Client: My target is a YdhG-like domain-containing protein from the Terrabacteria group: MQSRAADVDAYLAEVPTERWPVLVALRDRCRAALPGYEEGMAHGMPSYARRGIVAVAWASQKRYVSLYVMEAEVVDGHREELAASGASVGKGCIRFAGPEKIDLALVDRLLRATATSATALC

My starting design is an 85-residue minibinder: SFESRKKELEKYQFKRTLSQVELLILKFEDRLNHDIDFDLEEMREEFKKILDENKDKVNEKYYKELENEVKKFDKKVLKKLKKKQ

Computed backbone of the complex, before any changes:
């Protein structure tokens, strides 16, 4: 059930091939938008942490792609825009029903908002 | 002051571990509400692993707070599972 991949490269090798293009792009957006964060694996999911504090994680789930943003206020600030794009939005959790539903430009703005707010990590 | 810096370090260590607990809560709450493959035993093993791995890394007060957060979530999950029956 949970991935045992040791790093994100190994994780991507496990996901459905039809999701590869969008998940590689999502990974690239995370890396670009979260400078100074360490990419790794947390609880079977690609994750981005600064000084050990996780800010973002994502996962290829059975029926959706999930994006977890630990600062729920950042998700709340983008809630209407995310919902209009077709995403299902919970507290700190965004669910995309399929790869075509992932608005990478919107995700990029969400990730950059997380990075700006991360000054509170220290 | 030494005491002020010590309290800042203890709070930082708590935030590190808390972020792991909170990520797990998001993960399993999402699965419980939207995934037919929810596994209660897997969830409990994951939380136990985080708590065990961090027992010596946070002070006793903060460790109890982390345990309480896990207990609260476990009760929430059990309540939802009972309603599904």
């Amino acid at each position: 059930m949970q991935s045992r991949a040791a790093d994100v490269d190994a994780y991507l090798a496990e996901v459905p091939t039809e999701r590869w293009p969008v998940l590689v792009a999502l990974r690239d957006r995370c890396r670009a938008a979260l400078p100074g964060y360490e990419e790794g694996m947390a609880h079977g999911m690609p994750s981005y942490a600064r000084r050990g504090i996780v800010a973002v994680a994502w996962a290829s789930q059975k029926r959706y792609v999930s994006l977890y943003v630990m600062e729920a206020e950042v998700v709340d600030g983008h809630r209407e825009e995310l919902a209009a794009s077709g995403a299902s939005v919970g507290k700190g959790c965004i669910r995309f029903a399929g790869p075509e539903k992932i608005d990478l430009a919107l995700v990029d703005r969400l990730l950059r908002a997380t990075a700006t707010s991360a000054t509170a990590l220290c | 002051s030494f005491e002020s810096r010590k309290k800042e370090l203890e709070k930082y260590q708590f935030k590190r571990t808390l972020s792991q607990v909170e990520l797990l809560i998001l993960k399993f709450e999402d699965r419980l509400n939207h995934d037919i493959d929810f596994d209660l035993e897997e969830m409990r093993e994951e939380f136990k692993k985080i708590l065990d791995e961090n027992k010596d890394k946070v002070n006793e007060k903060y460790y109890k707070e982390l345990e309480n957060e896990v207990k609260k979530f476990d009760k929430k999950v059990l309540k939802k599972l009972k309603k599904k029956q």

Where do they meet?

Consultant: The binder's first helix lies across target strands and loops. In the middle, binder L23 and L26 rest against target Y68 and M70. Toward one end, binder Y12 and S19 hydrogen-bond to the target backbone; toward the other, binder D30 pairs with target R95. All structures and outcomes here come from computed models of the interface, not from measurements.

Client: What does the first trial, Q20N, do?

Consultant: Predicted affinity holds steady. The shorter amide in the first helix still hydrogen-bonds to target H43. Binder L23 gains contact with target V54, while binder S19 loses its bond to that residue's backbone. The starting design remains the template, the best design so far.

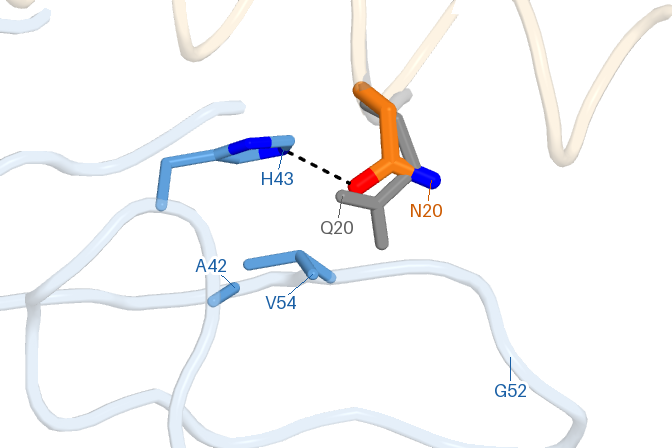
Q20N near target H43 and V54, with the old side chain gray, the new one orange and target residues blue. The close-ups each come from a single predicted structure, whose polar contacts are dashed; only those that persist from model to model count as bonds in the text.

Client: And L26M/H34T?

Consultant: The pair is predicted to leave binding about the same, so it is set aside. Methionine covers target Y68, M70 and G92 as leucine does. Threonine, at the helix's end, gives up target R95 for hydrogen bonds to target Y64 and the R63 backbone. Binder D37 loses its salt bridge to target K62.

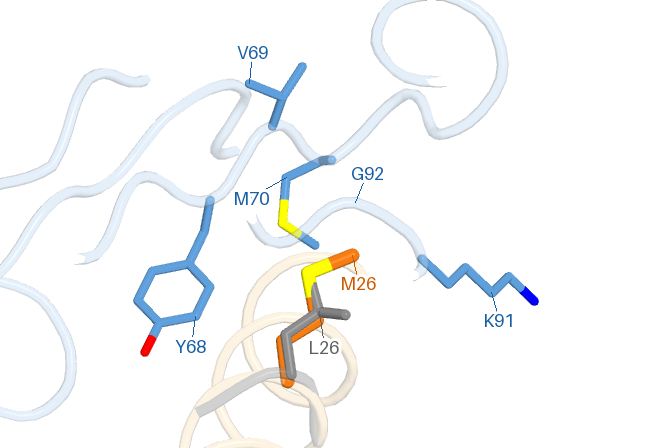
L26M beside target Y68, M70 and G92.

Client: What about lengthening the acid with D30E?

Consultant: No real change in affinity is expected. Glutamate still lies against target Y64, C93 and R95, but loses the R95 salt bridge and swaps a hydrogen bond from target Y64 to S66. The template keeps aspartate.

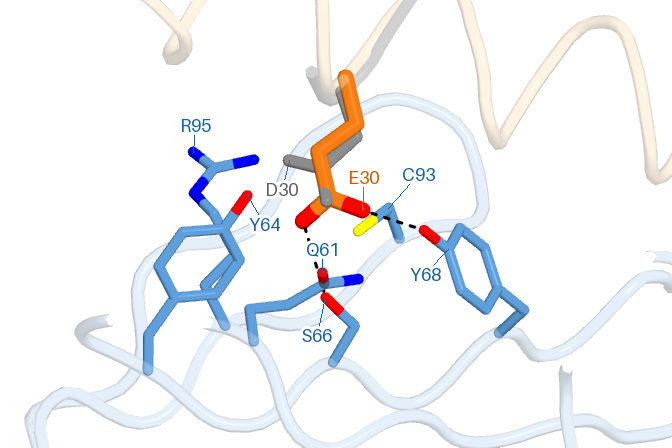
D30E among target Y64, S66, Y68 and R95.

Client: How does H34N fare?

Consultant: The complex is predicted to be about as stable. Asparagine stays against target Y64 and R95 without histidine's hydrogen bond to R95, suggesting that this bond adds little.

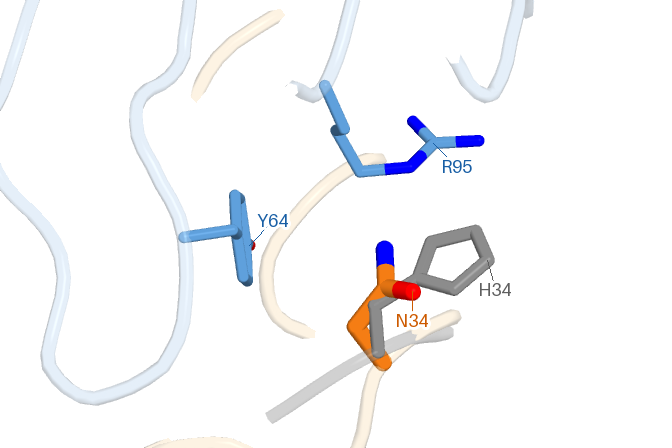
H34N next to target Y64 and R95.

Client: What comes of R31Q?

Consultant: Predicted affinity stays level. In the first helix, arginine only grazes target M1 and Y64, and glutamine is just as peripheral, near target Q61 and Y64. Binder K15 picks up contact with target I53, but the template stands.

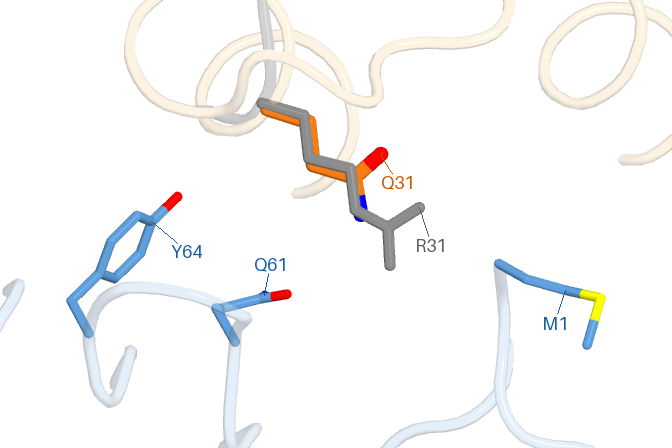
R31Q with target M1, Q61 and Y64.

Client: And Y12H?

Consultant: This substitution is predicted to strengthen binding, and it enters the template. Like tyrosine, histidine hydrogen-bonds to the backbone of target R51 and leans on R51 and I53. Binder K15 gains contact with target I53, and binder D37 loses its salt bridge. The smaller ring may fit this loop edge better, but the contacts don't explain the gain.

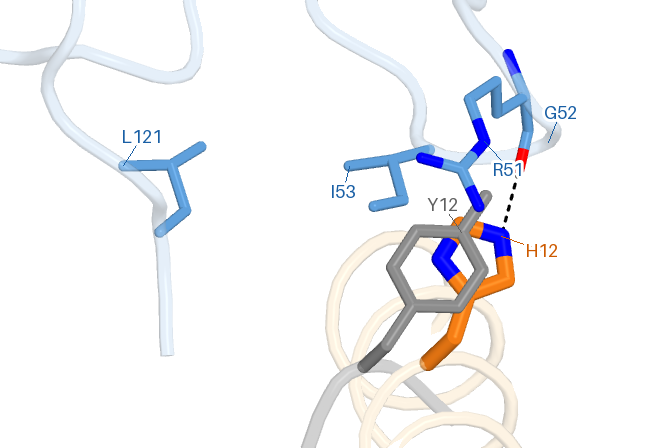
Y12H beside target R51, G52 and I53.

Client: What happens with R16I/R31L?

Consultant: Predicted affinity rises, and both substitutions are carried forward. Isoleucine keeps arginine's contact with target G52, while leucine settles against target Q61, where arginine only brushed target M1. Binder E22 now meets target M70, binder I36 meets target K62, and binder E42 hydrogen-bonds to the backbone of target Q2. Compact nonpolar side chains may sit better near these positively charged loops than arginines do, though neither substitution can be credited alone.

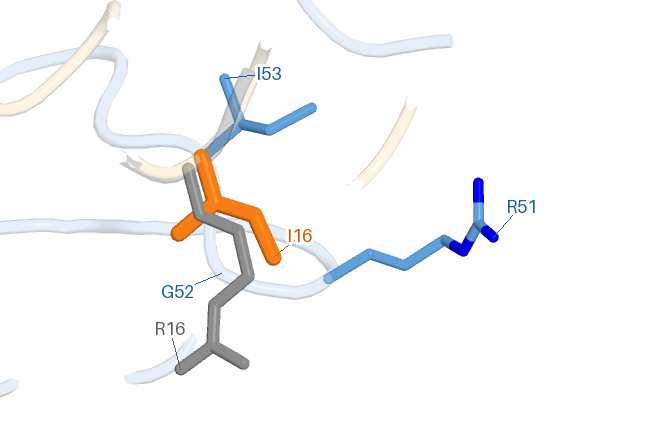
R16I near target R51, G52 and I53.

Client: How about two tyrosines, K27Y/F28Y?

Consultant: They are expected to make little difference to affinity. Binder Y27 lies against target Q2 and M45 but lacks lysine's hydrogen bonds to target Q2 and the H43 backbone, so ring contact may offset the lost bonds. Position 28 goes from no lasting contact to skimming target Q2. Neither is kept.

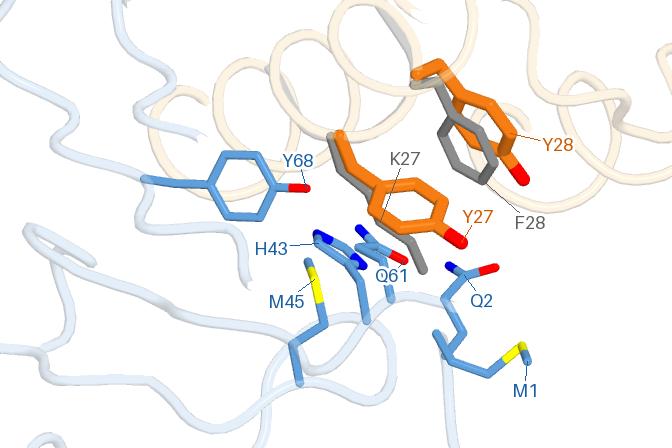
K27Y/F28Y with target Q2, H43 and M45.

Client: And E22R/Y63F?

Consultant: Predicted binding is much like the template's. Arginine in the first helix hardly reaches target M70, which glutamate rests against. Binder position 63, in the third helix, has no lasting target contact with either ring.

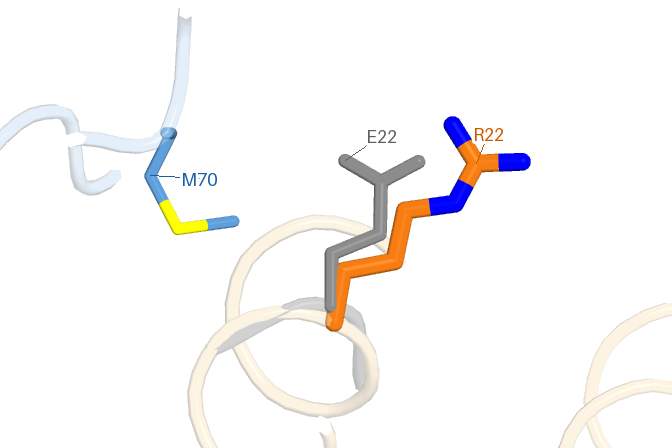
E22R near target M70.

Client: What does F2Y do?

Consultant: It is predicted neither to stabilize nor to destabilize the complex. Neither ring engages the target from the start of the first helix, so the added hydroxyl finds no partner there.

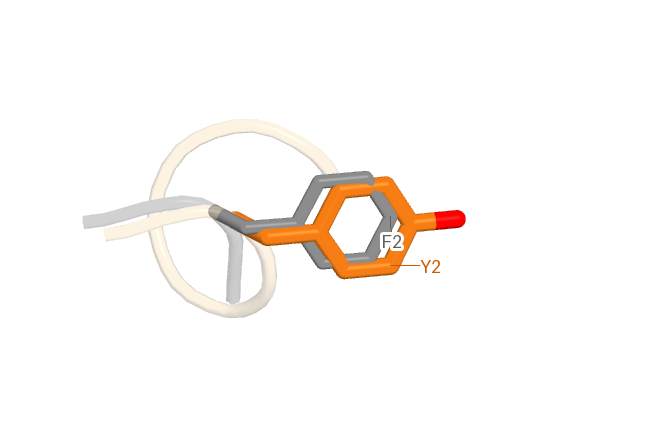
F2Y, with no target residue close enough to draw.

Client: What about Q20L/K55E?

Consultant: Expected affinity is essentially unchanged. Leucine has no amide, but its backbone hydrogen-bonds to target H43, preserving a link there. Binder position 55, in the second helix, stays off the interface with either charge.

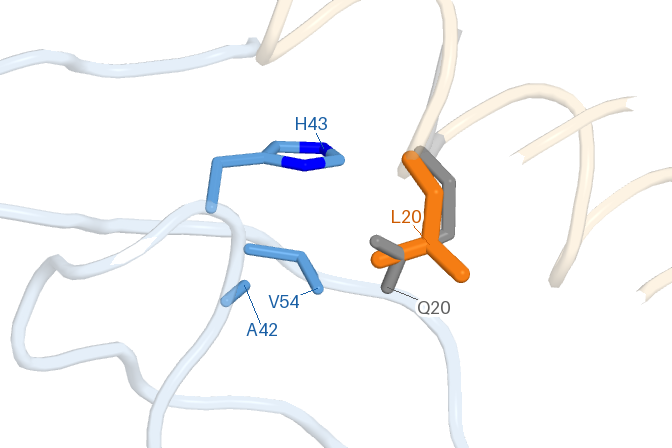
Q20L beside target A42, H43 and V54.

Client: And I16Y?

Consultant: That is predicted to weaken binding, so isoleucine stays. Tyrosine still touches target G52, but binder K15 and S19 both lose target I53, and S19 loses its hydrogen bond to the backbone of target V54. New contacts from binder L23 to target V54 and binder E42 to target M1 don't compensate. A broad, rigid ring may push this stretch of helix off the strand in a way that isoleucine and flexible arginine do not.

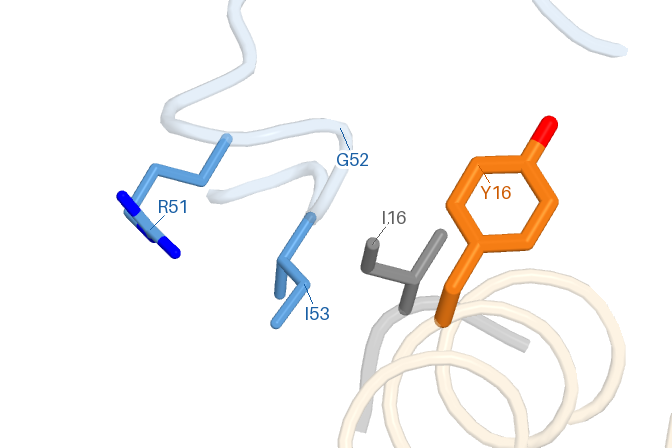
I16Y next to target R51, G52 and I53.

Client: How does N33D turn out?

Consultant: Predicted affinity hardly moves. Neither the amide nor the acid makes lasting target contact from this spot late in the first helix, so the new charge has no direct partner across the interface.

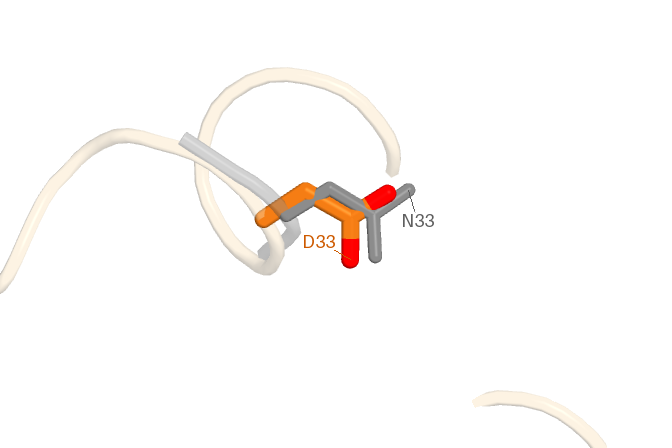
N33D, with no target residue near enough to show.

Client: What about H34M?

Consultant: The complex is expected to be similarly stable, and histidine stays. Methionine keeps contact with target Y64 and R95 without the hydrogen bond, much as asparagine does. Binder D30 adds a bond to target S66, while binder I36 slips off target K62 and R63.

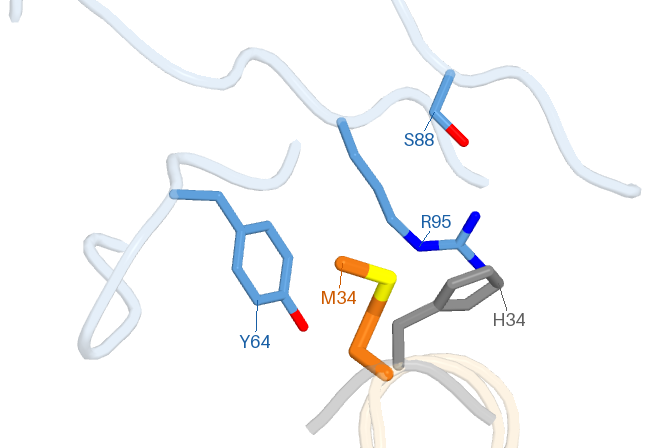
H34M near target Y64, S88 and R95.

Client: And E46Q?

Consultant: Binding is predicted to stay as it is. From the second helix, acid and amide both hydrogen-bond to target Q2, so the charge appears unnecessary.

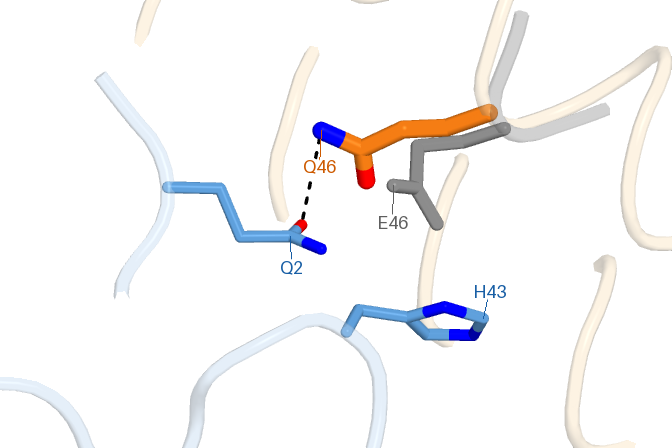
E46Q beside target Q2 and H43.

Client: What does Q20L do alone?

Consultant: It leaves predicted affinity about even with the template's. A backbone hydrogen bond to target H43 again takes the place of glutamine's bond, so K55E is unlikely to be masking an effect in the earlier pair.

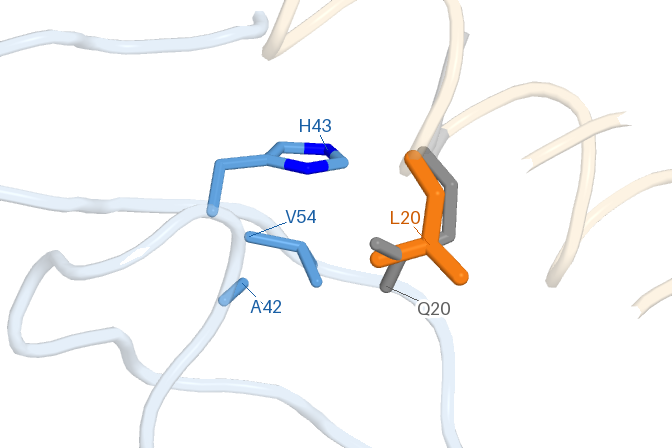
Q20L with target A42, H43 and V54.

Client: And the combination Q20L/H34M?

Consultant: Together they are expected neither to enhance nor to reduce affinity. Leucine's backbone bonds to target H43, and methionine lies against target Y64 and R95, as each does separately. Both polar side chains seem dispensable at once, but the template is unchanged.

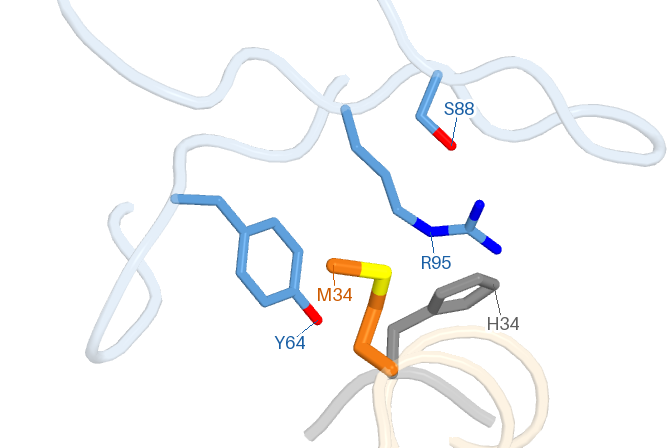
H34M alongside target Y64, S88 and R95.

Client: Which design comes out best overall?

Consultant: The one carrying Y12H/R16I/R31L, which is predicted to bind far more strongly than the start: SFESRKKELEKHQFKITLSQVELLILKFEDLLNHDIDFDLEEMREEFKKILDENKDKVNEKYYKELENEVKKFDKKVLKKLKKKQ

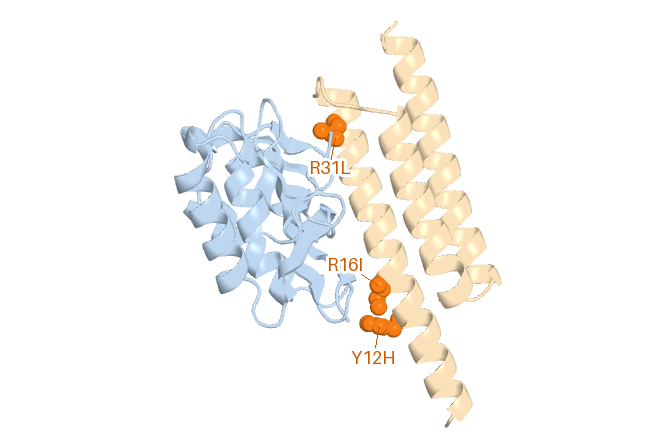
The whole final complex, with the target pale blue, the binder pale orange and side chains that differ from the start as orange spheres.

Client: So what does this target want from a binder?

Consultant: The predictions favor a helix with a nonpolar center and polar anchors on either side. Binder L23 and L26 cover the patch around target Y68 and M70, while binder L24 and I50 meet target H43. Binder S19 bonds to the backbone of target V54, and binder D30 engages target Y64, Y68 and R95. Methionine is tolerated at 26 and glutamate at 30; the roles of the other four rest on modelled contacts alone.

At the edges, the predictions favor histidine over tyrosine at binder position 12, and isoleucine at 16 together with leucine at 31 over two arginines. Binder positions 20 and 34 accept polar or nonpolar side chains, and substitutions away from the interface bring no predicted gain. The choice to avoid is tyrosine at 16, and perhaps any bulky ring facing target G52, which may loosen the helix's hold on target I53 and V54.